# Tuning a minibinder against a DUF2680 protein

The target is a DUF2680 domain-containing protein from Bacillales: MKAPVKKFFLTSILMMSFTPIGYANNVIQQHANGEEGQLVYHVKYDYDAICKVLGITQDVYDQYWKEGLSIVDMAKREGIDQREIINYFVTFHYQEMQKWRKKGAMNEHHYFDLVYDLKDEITDFIERNPNKE

The starting design is a 74-residue minibinder: SEEEIEVDVSTKEDENGIVRRRLNVRYSRPGKRPGDYKVVLGQKKGVLTEEESVQEVIALVRRLVAEAEAAEAQ

The site centers on two backbone pairings. The binder's first strand runs along the target's N-terminal loop, from Lys6 to Ser12, and its third strand pairs with the target's Gln38 to Tyr45. Basic binder side chains also face a target helix bearing the acidic Asp113, Asp117 and Glu121.

All structures and outcomes here are computed rather than measured. Each mutant is built on the running best and compared with it, and mutated residues are always the binder's.

## Asparagine in place of Lys38

Lys38, in the third strand, pairs with the target's Val43 backbone, rests on its Tyr45 and salt-bridges its Glu121. How would binding shift with asparagine here?

It would probably strengthen, and this mutant becomes the running best. Asn38 gives up the salt bridge, keeps the other contacts and adds the target's His93. A short, neutral side chain may fit this spot better.

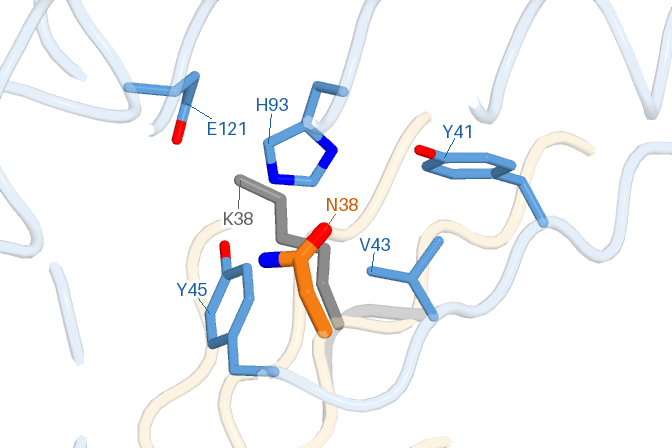
Asparagine (orange) in place of Lys38 (gray), with the target's Val43, Tyr45, His93 and Glu121 in blue. Dashes in these pictures mark polar contacts in a single prediction; some don't hold up in repeat predictions, and the text doesn't count them.

## Asparagine in place of Arg20, glutamate in place of Arg63

Arg20, in the second strand, salt-bridges the target's Asp113 and Asp117, while Arg63, in the helix, lies against the target's Ile21. How does this pair of mutations change affinity?

It probably lowers it sharply. Both new residues merely graze the target. Losing positive charge beside the acidic helix is a plausible cause, though neither mutation is tested alone.

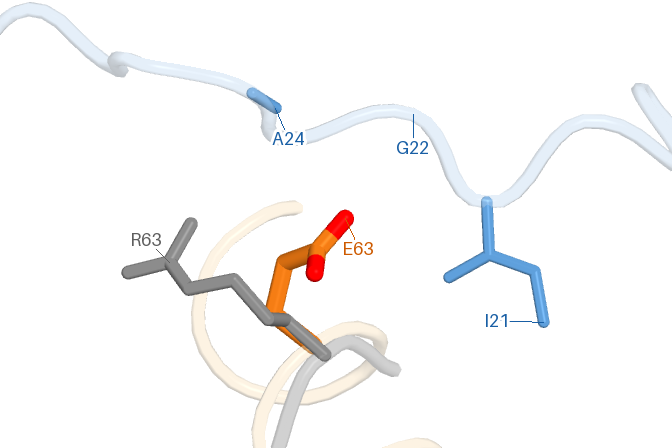
Glutamate in place of Arg63, near the target's Ile21, Gly22 and Ala24.

## Leucine in place of Val40

The binder's Val40, in the third strand, pairs with the target's Tyr41 and nestles against that residue and Leu114. Would leucine here mature affinity?

No, predicted affinity erodes badly. Leu40 keeps those contacts and even adds the target's own Val40, so contacts alone don't explain the drop. Valine's compact, beta-branched shape may suit the strand better.

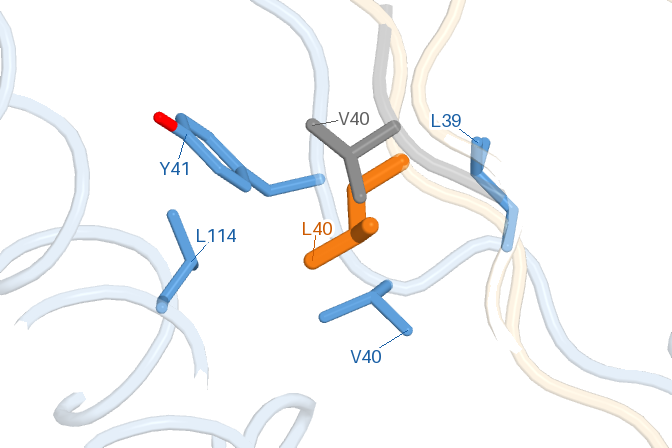
Leucine in place of Val40, beside the target's Val40, Tyr41 and Leu114.

## Alanine in place of Tyr37

Tyr37, also in the third strand, lies against the target's Lys44. How would binding shift if the binder took on alanine here?

It would likely weaken greatly. The mutant cannot be placed reliably on the target, so its contacts are unknown. The aromatic ring may support the pairing by covering the lysine's hydrocarbon stem, or may steady the binder's fold.

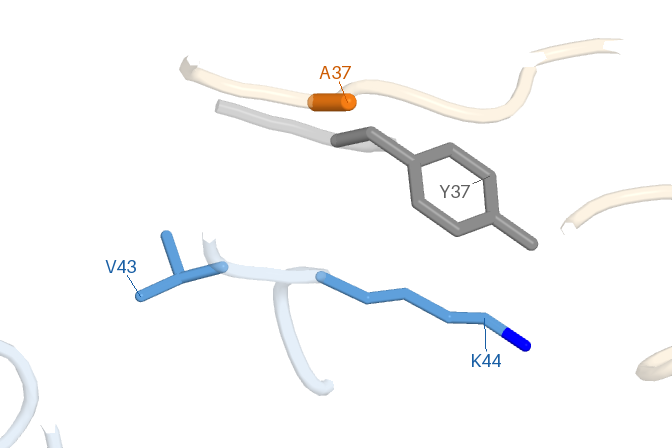
Alanine in place of Tyr37, with the target's Val43 and Lys44.

## Leucine in place of Lys12, arginine in place of Lys44

Lys12, in the first strand, salt-bridges the target's Asp117 and Glu121. The binder's Lys44, in the third, brushes the target's Glu36. What do these mutations do to affinity?

They probably lower it. Leu12 trades both salt bridges for contact with the target's Ala3, while Arg44 remains peripheral. The lost charge pairing seems the likelier cause.

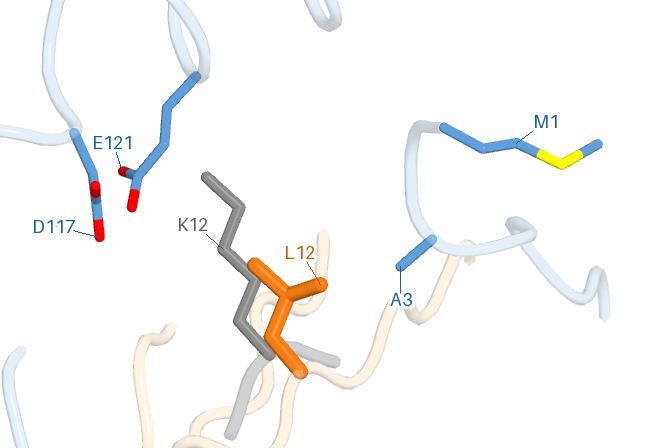
Leucine in place of Lys12, with the target's Ala3, Asp117 and Glu121.

## Arginine in place of Glu56

Glu56, in the helix, leans on the target's Ile28. Would reversing its charge count as affinity maturation?

No, predicted affinity stays about flat, and the mutation is not kept. Arg56 leaves that isoleucine and forms a salt bridge with the target's Glu36, perhaps an even trade.

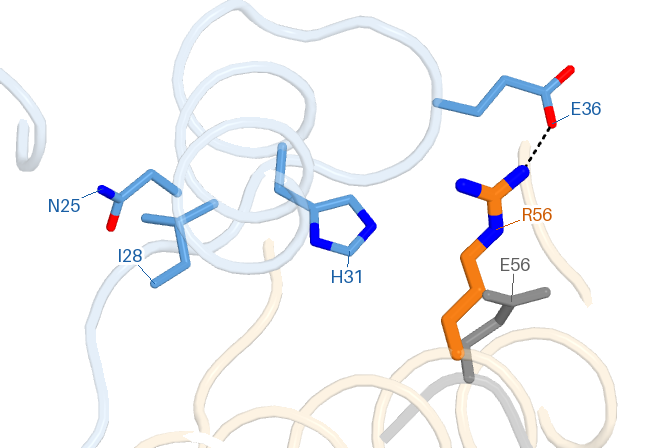
Arginine in place of Glu56, near the target's Ile28 and Glu36.

## Alanine in place of Glu2, histidine in place of Ile18

Glu2, near the binder's N-terminus, touches the target's Thr11. Ile18, in the second strand, skims the target's His109 and His110. How would binding respond to both mutations?

It would probably not shift, so the running best stands. Both new residues make only glancing contact, suggesting that these side chains contribute little.

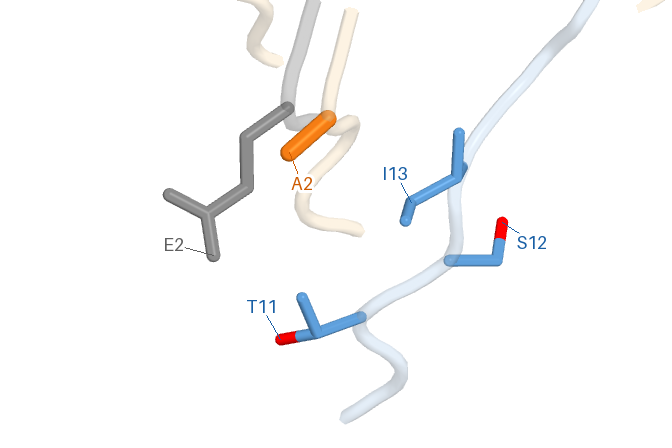
Alanine in place of Glu2, near the target's Thr11, Ser12 and Ile13.

## Arginine in place of Asn38, glutamine in place of Glu50

Asn38 sits against the target's Tyr45 and His93, and Glu50, in the helix, salt-bridges the target's Lys6. How does replacing both change affinity?

It probably lowers it steeply. Arg38 reaches the target's Glu121 but loses its His93, much like the original lysine, and Gln50 has no lasting contact. A long cation may fit position 38 poorly, but the broken salt bridge at position 50 could matter as much.

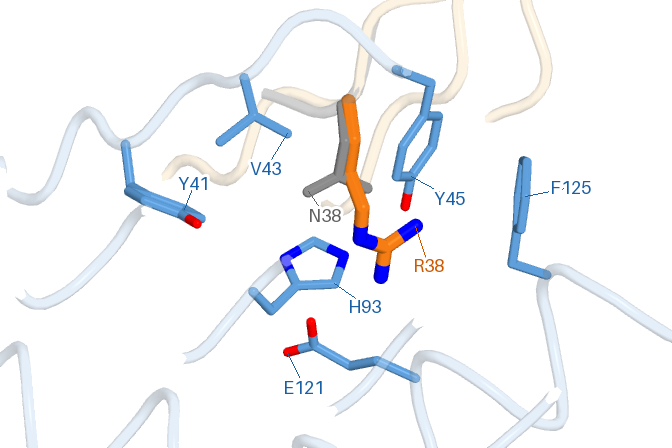
Arginine in place of Asn38, among the target's Tyr45, His93 and Glu121.

## Glutamate in place of Arg22, leucine in place of Ile58

Arg22, in the second strand, salt-bridges the target's Glu121, and Ile58, in the helix, touches the target's Leu10. Would these mutations mature affinity?

No, they are predicted to erode it. Leu58 keeps its contact, but Glu22 puts a negative charge beside the target's Glu121. Turning attraction into repulsion is the likelier explanation.

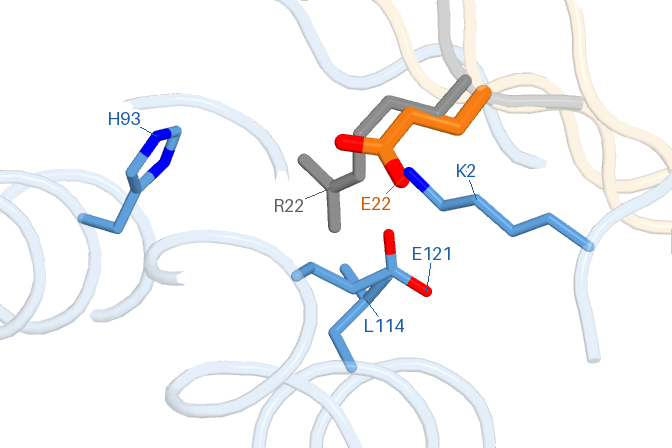
Glutamate in place of Arg22, near the target's Leu114 and Glu121.

## Proline in place of Asp8, aspartate in place of Ala66

Asp8, in the first strand, touches the target's Val5 and salt-bridges its Arg128. Ala66, in the helix, has no regular target partner. How would binding shift with this pair?

It would probably stay level, and neither mutation is kept. Pro8 retains the valine contact without the salt bridge. Nearby backbone hydrogen bonds rearrange, which may offset the loss.

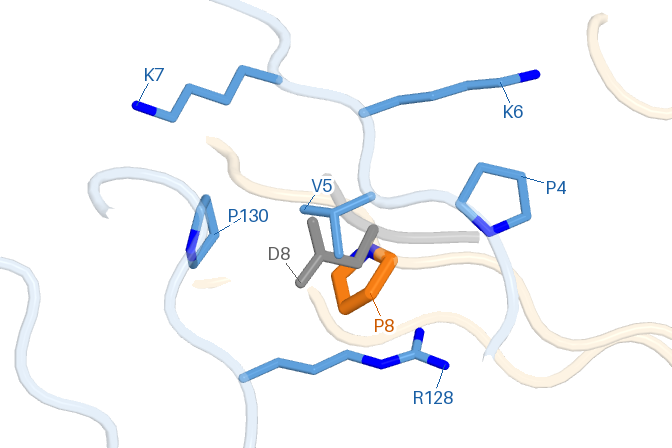
Proline in place of Asp8, with the target's Val5 and Arg128.

## Methionine in place of Val40

The binder's Val40 still sits against the target's Tyr41 and Leu114. How does the longer, flexible methionine change affinity?

It probably lowers it. Met40 keeps the same partners, so its contacts offer no clear explanation. With leucine also falling short, the position seems to prefer a small, beta-branched side chain to extra hydrophobic bulk.

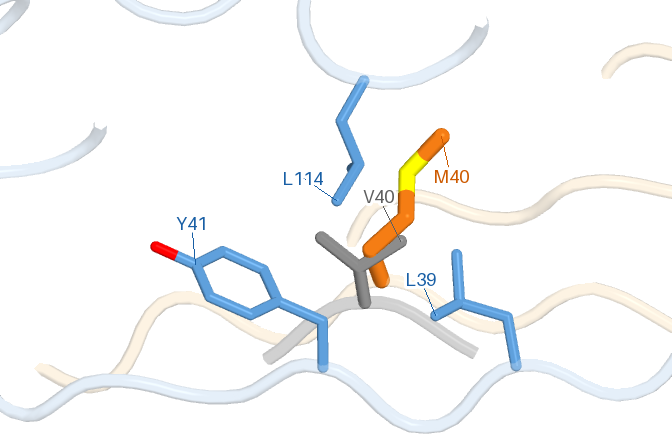
Methionine in place of Val40, beside the target's Leu39, Tyr41 and Leu114.

## Phenylalanine in place of Glu3, valine in place of Ile5

Glu3, in the opening loop, hydrogen-bonds to the target's Ser12 and touches its Leu14. Ile5, in the first strand, pairs with and rests on the target's Leu10. Is this an affinity-maturing change?

No, modelled affinity falls a long way. The binder shifts, with Phe3 now pairing with the target's Leu10 and Val5 with its Phe8. This two-residue slip in register may account for the loss.

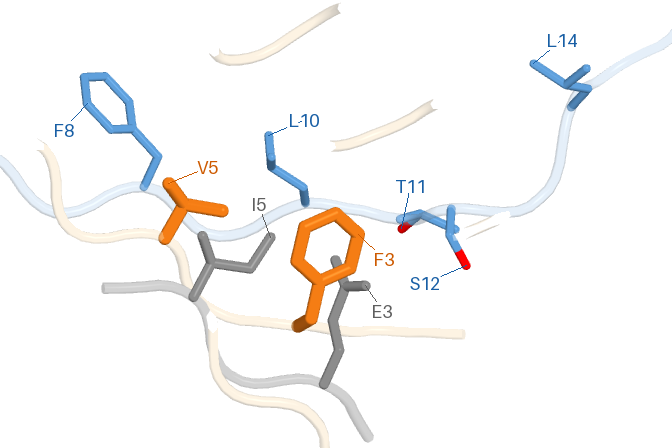
Phenylalanine in place of Glu3 and valine in place of Ile5, along the target's Phe8, Leu10 and Ser12.

## Valine in place of Ile5, alanine in place of Pro34

Ile5 again starts against the target's Leu10, while Pro34, in the loop before the third strand, just reaches the target's Tyr47. How would binding shift with these two mutations?

It would probably strengthen, and both join the running best. The binder's Val5 keeps the backbone bond but loses the side-chain contact, and Ala34 has no stable partner, so contacts don't explain the gain. Valine's acceptability here hints that phenylalanine drove the previous slip.

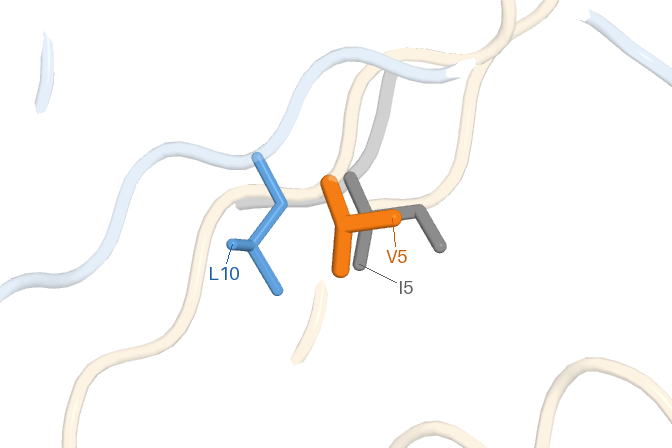
Valine in place of Ile5, beside the target's Leu10.

## Glutamine in place of Gly35, glutamate in place of Asp36

At the start of the third strand, Gly35 hardly meets the target's Lys44, while Asp36 pairs with the target's Tyr45 and hydrogen-bonds to its Tyr47. How do these mutations change affinity?

They probably raise it, and both are carried forward. Gln35 now lies against that lysine, and the binder's Glu36 preserves the contacts with both tyrosines. Added packing or a stiffer strand without glycine may help, though the two mutations' effects can't be separated.

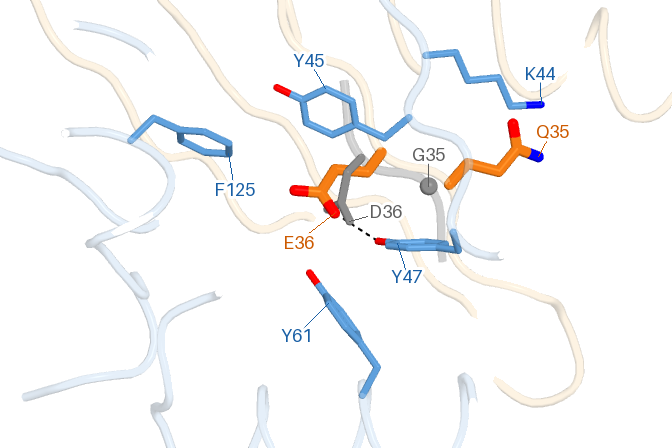
Glutamine in place of Gly35 and glutamate in place of Asp36, with the target's Lys44, Tyr45 and Tyr47.

## Glutamine in place of Leu48, aspartate in place of Glu50

Leu48, in the loop before the helix, now has no consistent target contact, while Glu50 salt-bridges the target's Lys6. Would this pair mature affinity?

No, affinity is expected to erode. Asp50 keeps the salt bridge and Gln48 grazes the target's Gln38, leaving no obvious local cause. Losses elsewhere, including the bridge from the binder's Arg20 to the target's Glu121, may contribute.

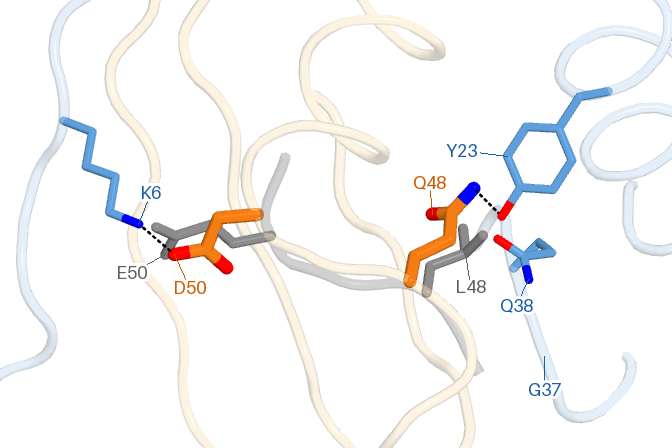
Glutamine in place of Leu48 and aspartate in place of Glu50, with the target's Lys6 and Gln38.

## Alanine in place of Arg33, lysine in place of Glu51

Arg33, in a loop, salt-bridges the target's Asp48 and hydrogen-bonds to its Gln58. Glu51, in the helix, brushes the target's Phe8. How would binding shift with both replaced?

It would probably not move, and the running best stays. Neither new residue holds on to the target. The arginine's bonds may be worth little, as is common where water competes for them.

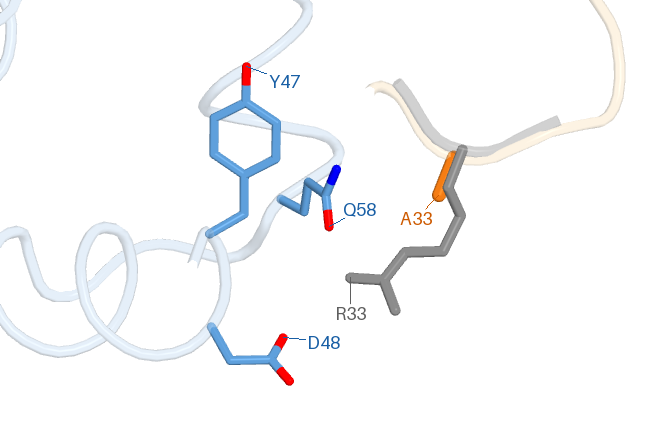
Alanine in place of Arg33, near the target's Asp48 and Gln58.

## Asparagine in place of Arg33, tyrosine in place of Leu41

Arg33 still bonds to the target's Asp48 and Gln58, and Leu41, in the third strand, touches the target's Leu39. How does this combination change affinity?

It probably leaves it unchanged, and neither mutation is kept. Asn33 lets go of the target, while Tyr41 spreads over the target's Gly37, Gln38 and Leu39. Both positions may be tolerant, or the effects may cancel.

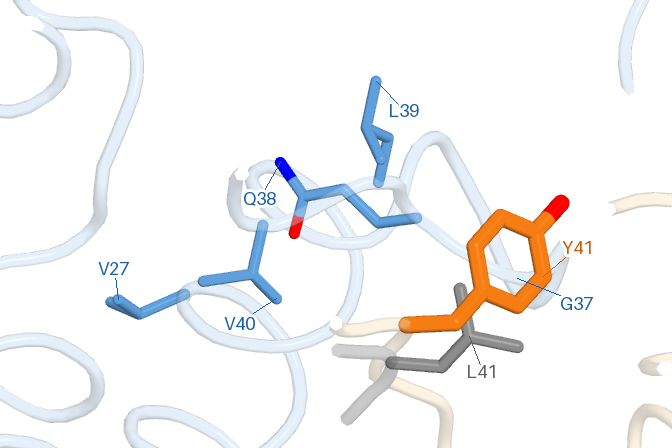
Tyrosine in place of Leu41, beside the target's Gly37, Gln38 and Leu39.

## The final design and what the target wants

The overall best carries valine in place of Ile5, alanine in place of Pro34, glutamine in place of Gly35, glutamate in place of Asp36 and asparagine in place of Lys38. It is predicted to bind far better than the start, with a confidently modelled interface.

Its sequence is: SEEEVEVDVSTKEDENGIVRRRLNVRYSRPGKRAQEYNVVLGQKKGVLTEEESVQEVIALVRRLVAEAEAAEAQ

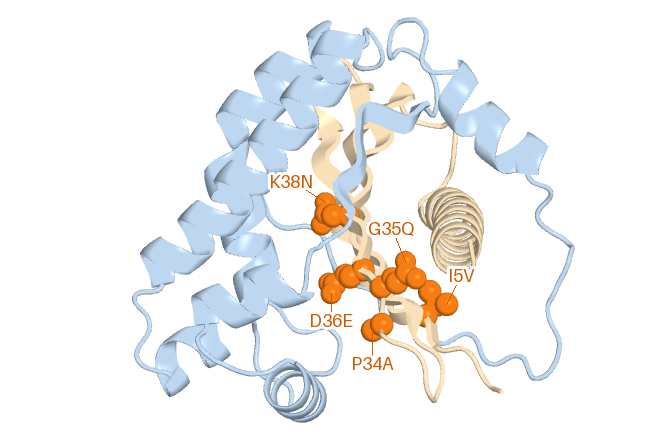
The final complex, with the target pale blue, the binder pale orange and side chains that differ from the start as orange spheres.

The predictions favor a binder whose third strand pairs closely with the target's Gln38 to Tyr45. That binder strand does best with an aromatic tyrosine at 37, a short, neutral asparagine at 38 and a compact valine at 40, preceded by the longer polar pair of glutamine and glutamate at 35 and 36.

They also appear to favor positive charges at binder positions 12, 20 and 22, facing the target's Asp117 and Glu121, and glutamate at 50, facing its Lys6, although this evidence comes from double mutants. Binder positions 2, 8, 18, 33, 41, 51, 56 and 66 look more forgiving.

The predictions argue against extra bulk at 40, removing the ring at 37, placing an acid beside the target's acidic helix, and probably a large aromatic at 3, where the pairing can slip. Extra contacts alone do not ensure better predicted binding: a side chain's shape and charge also need to suit its position.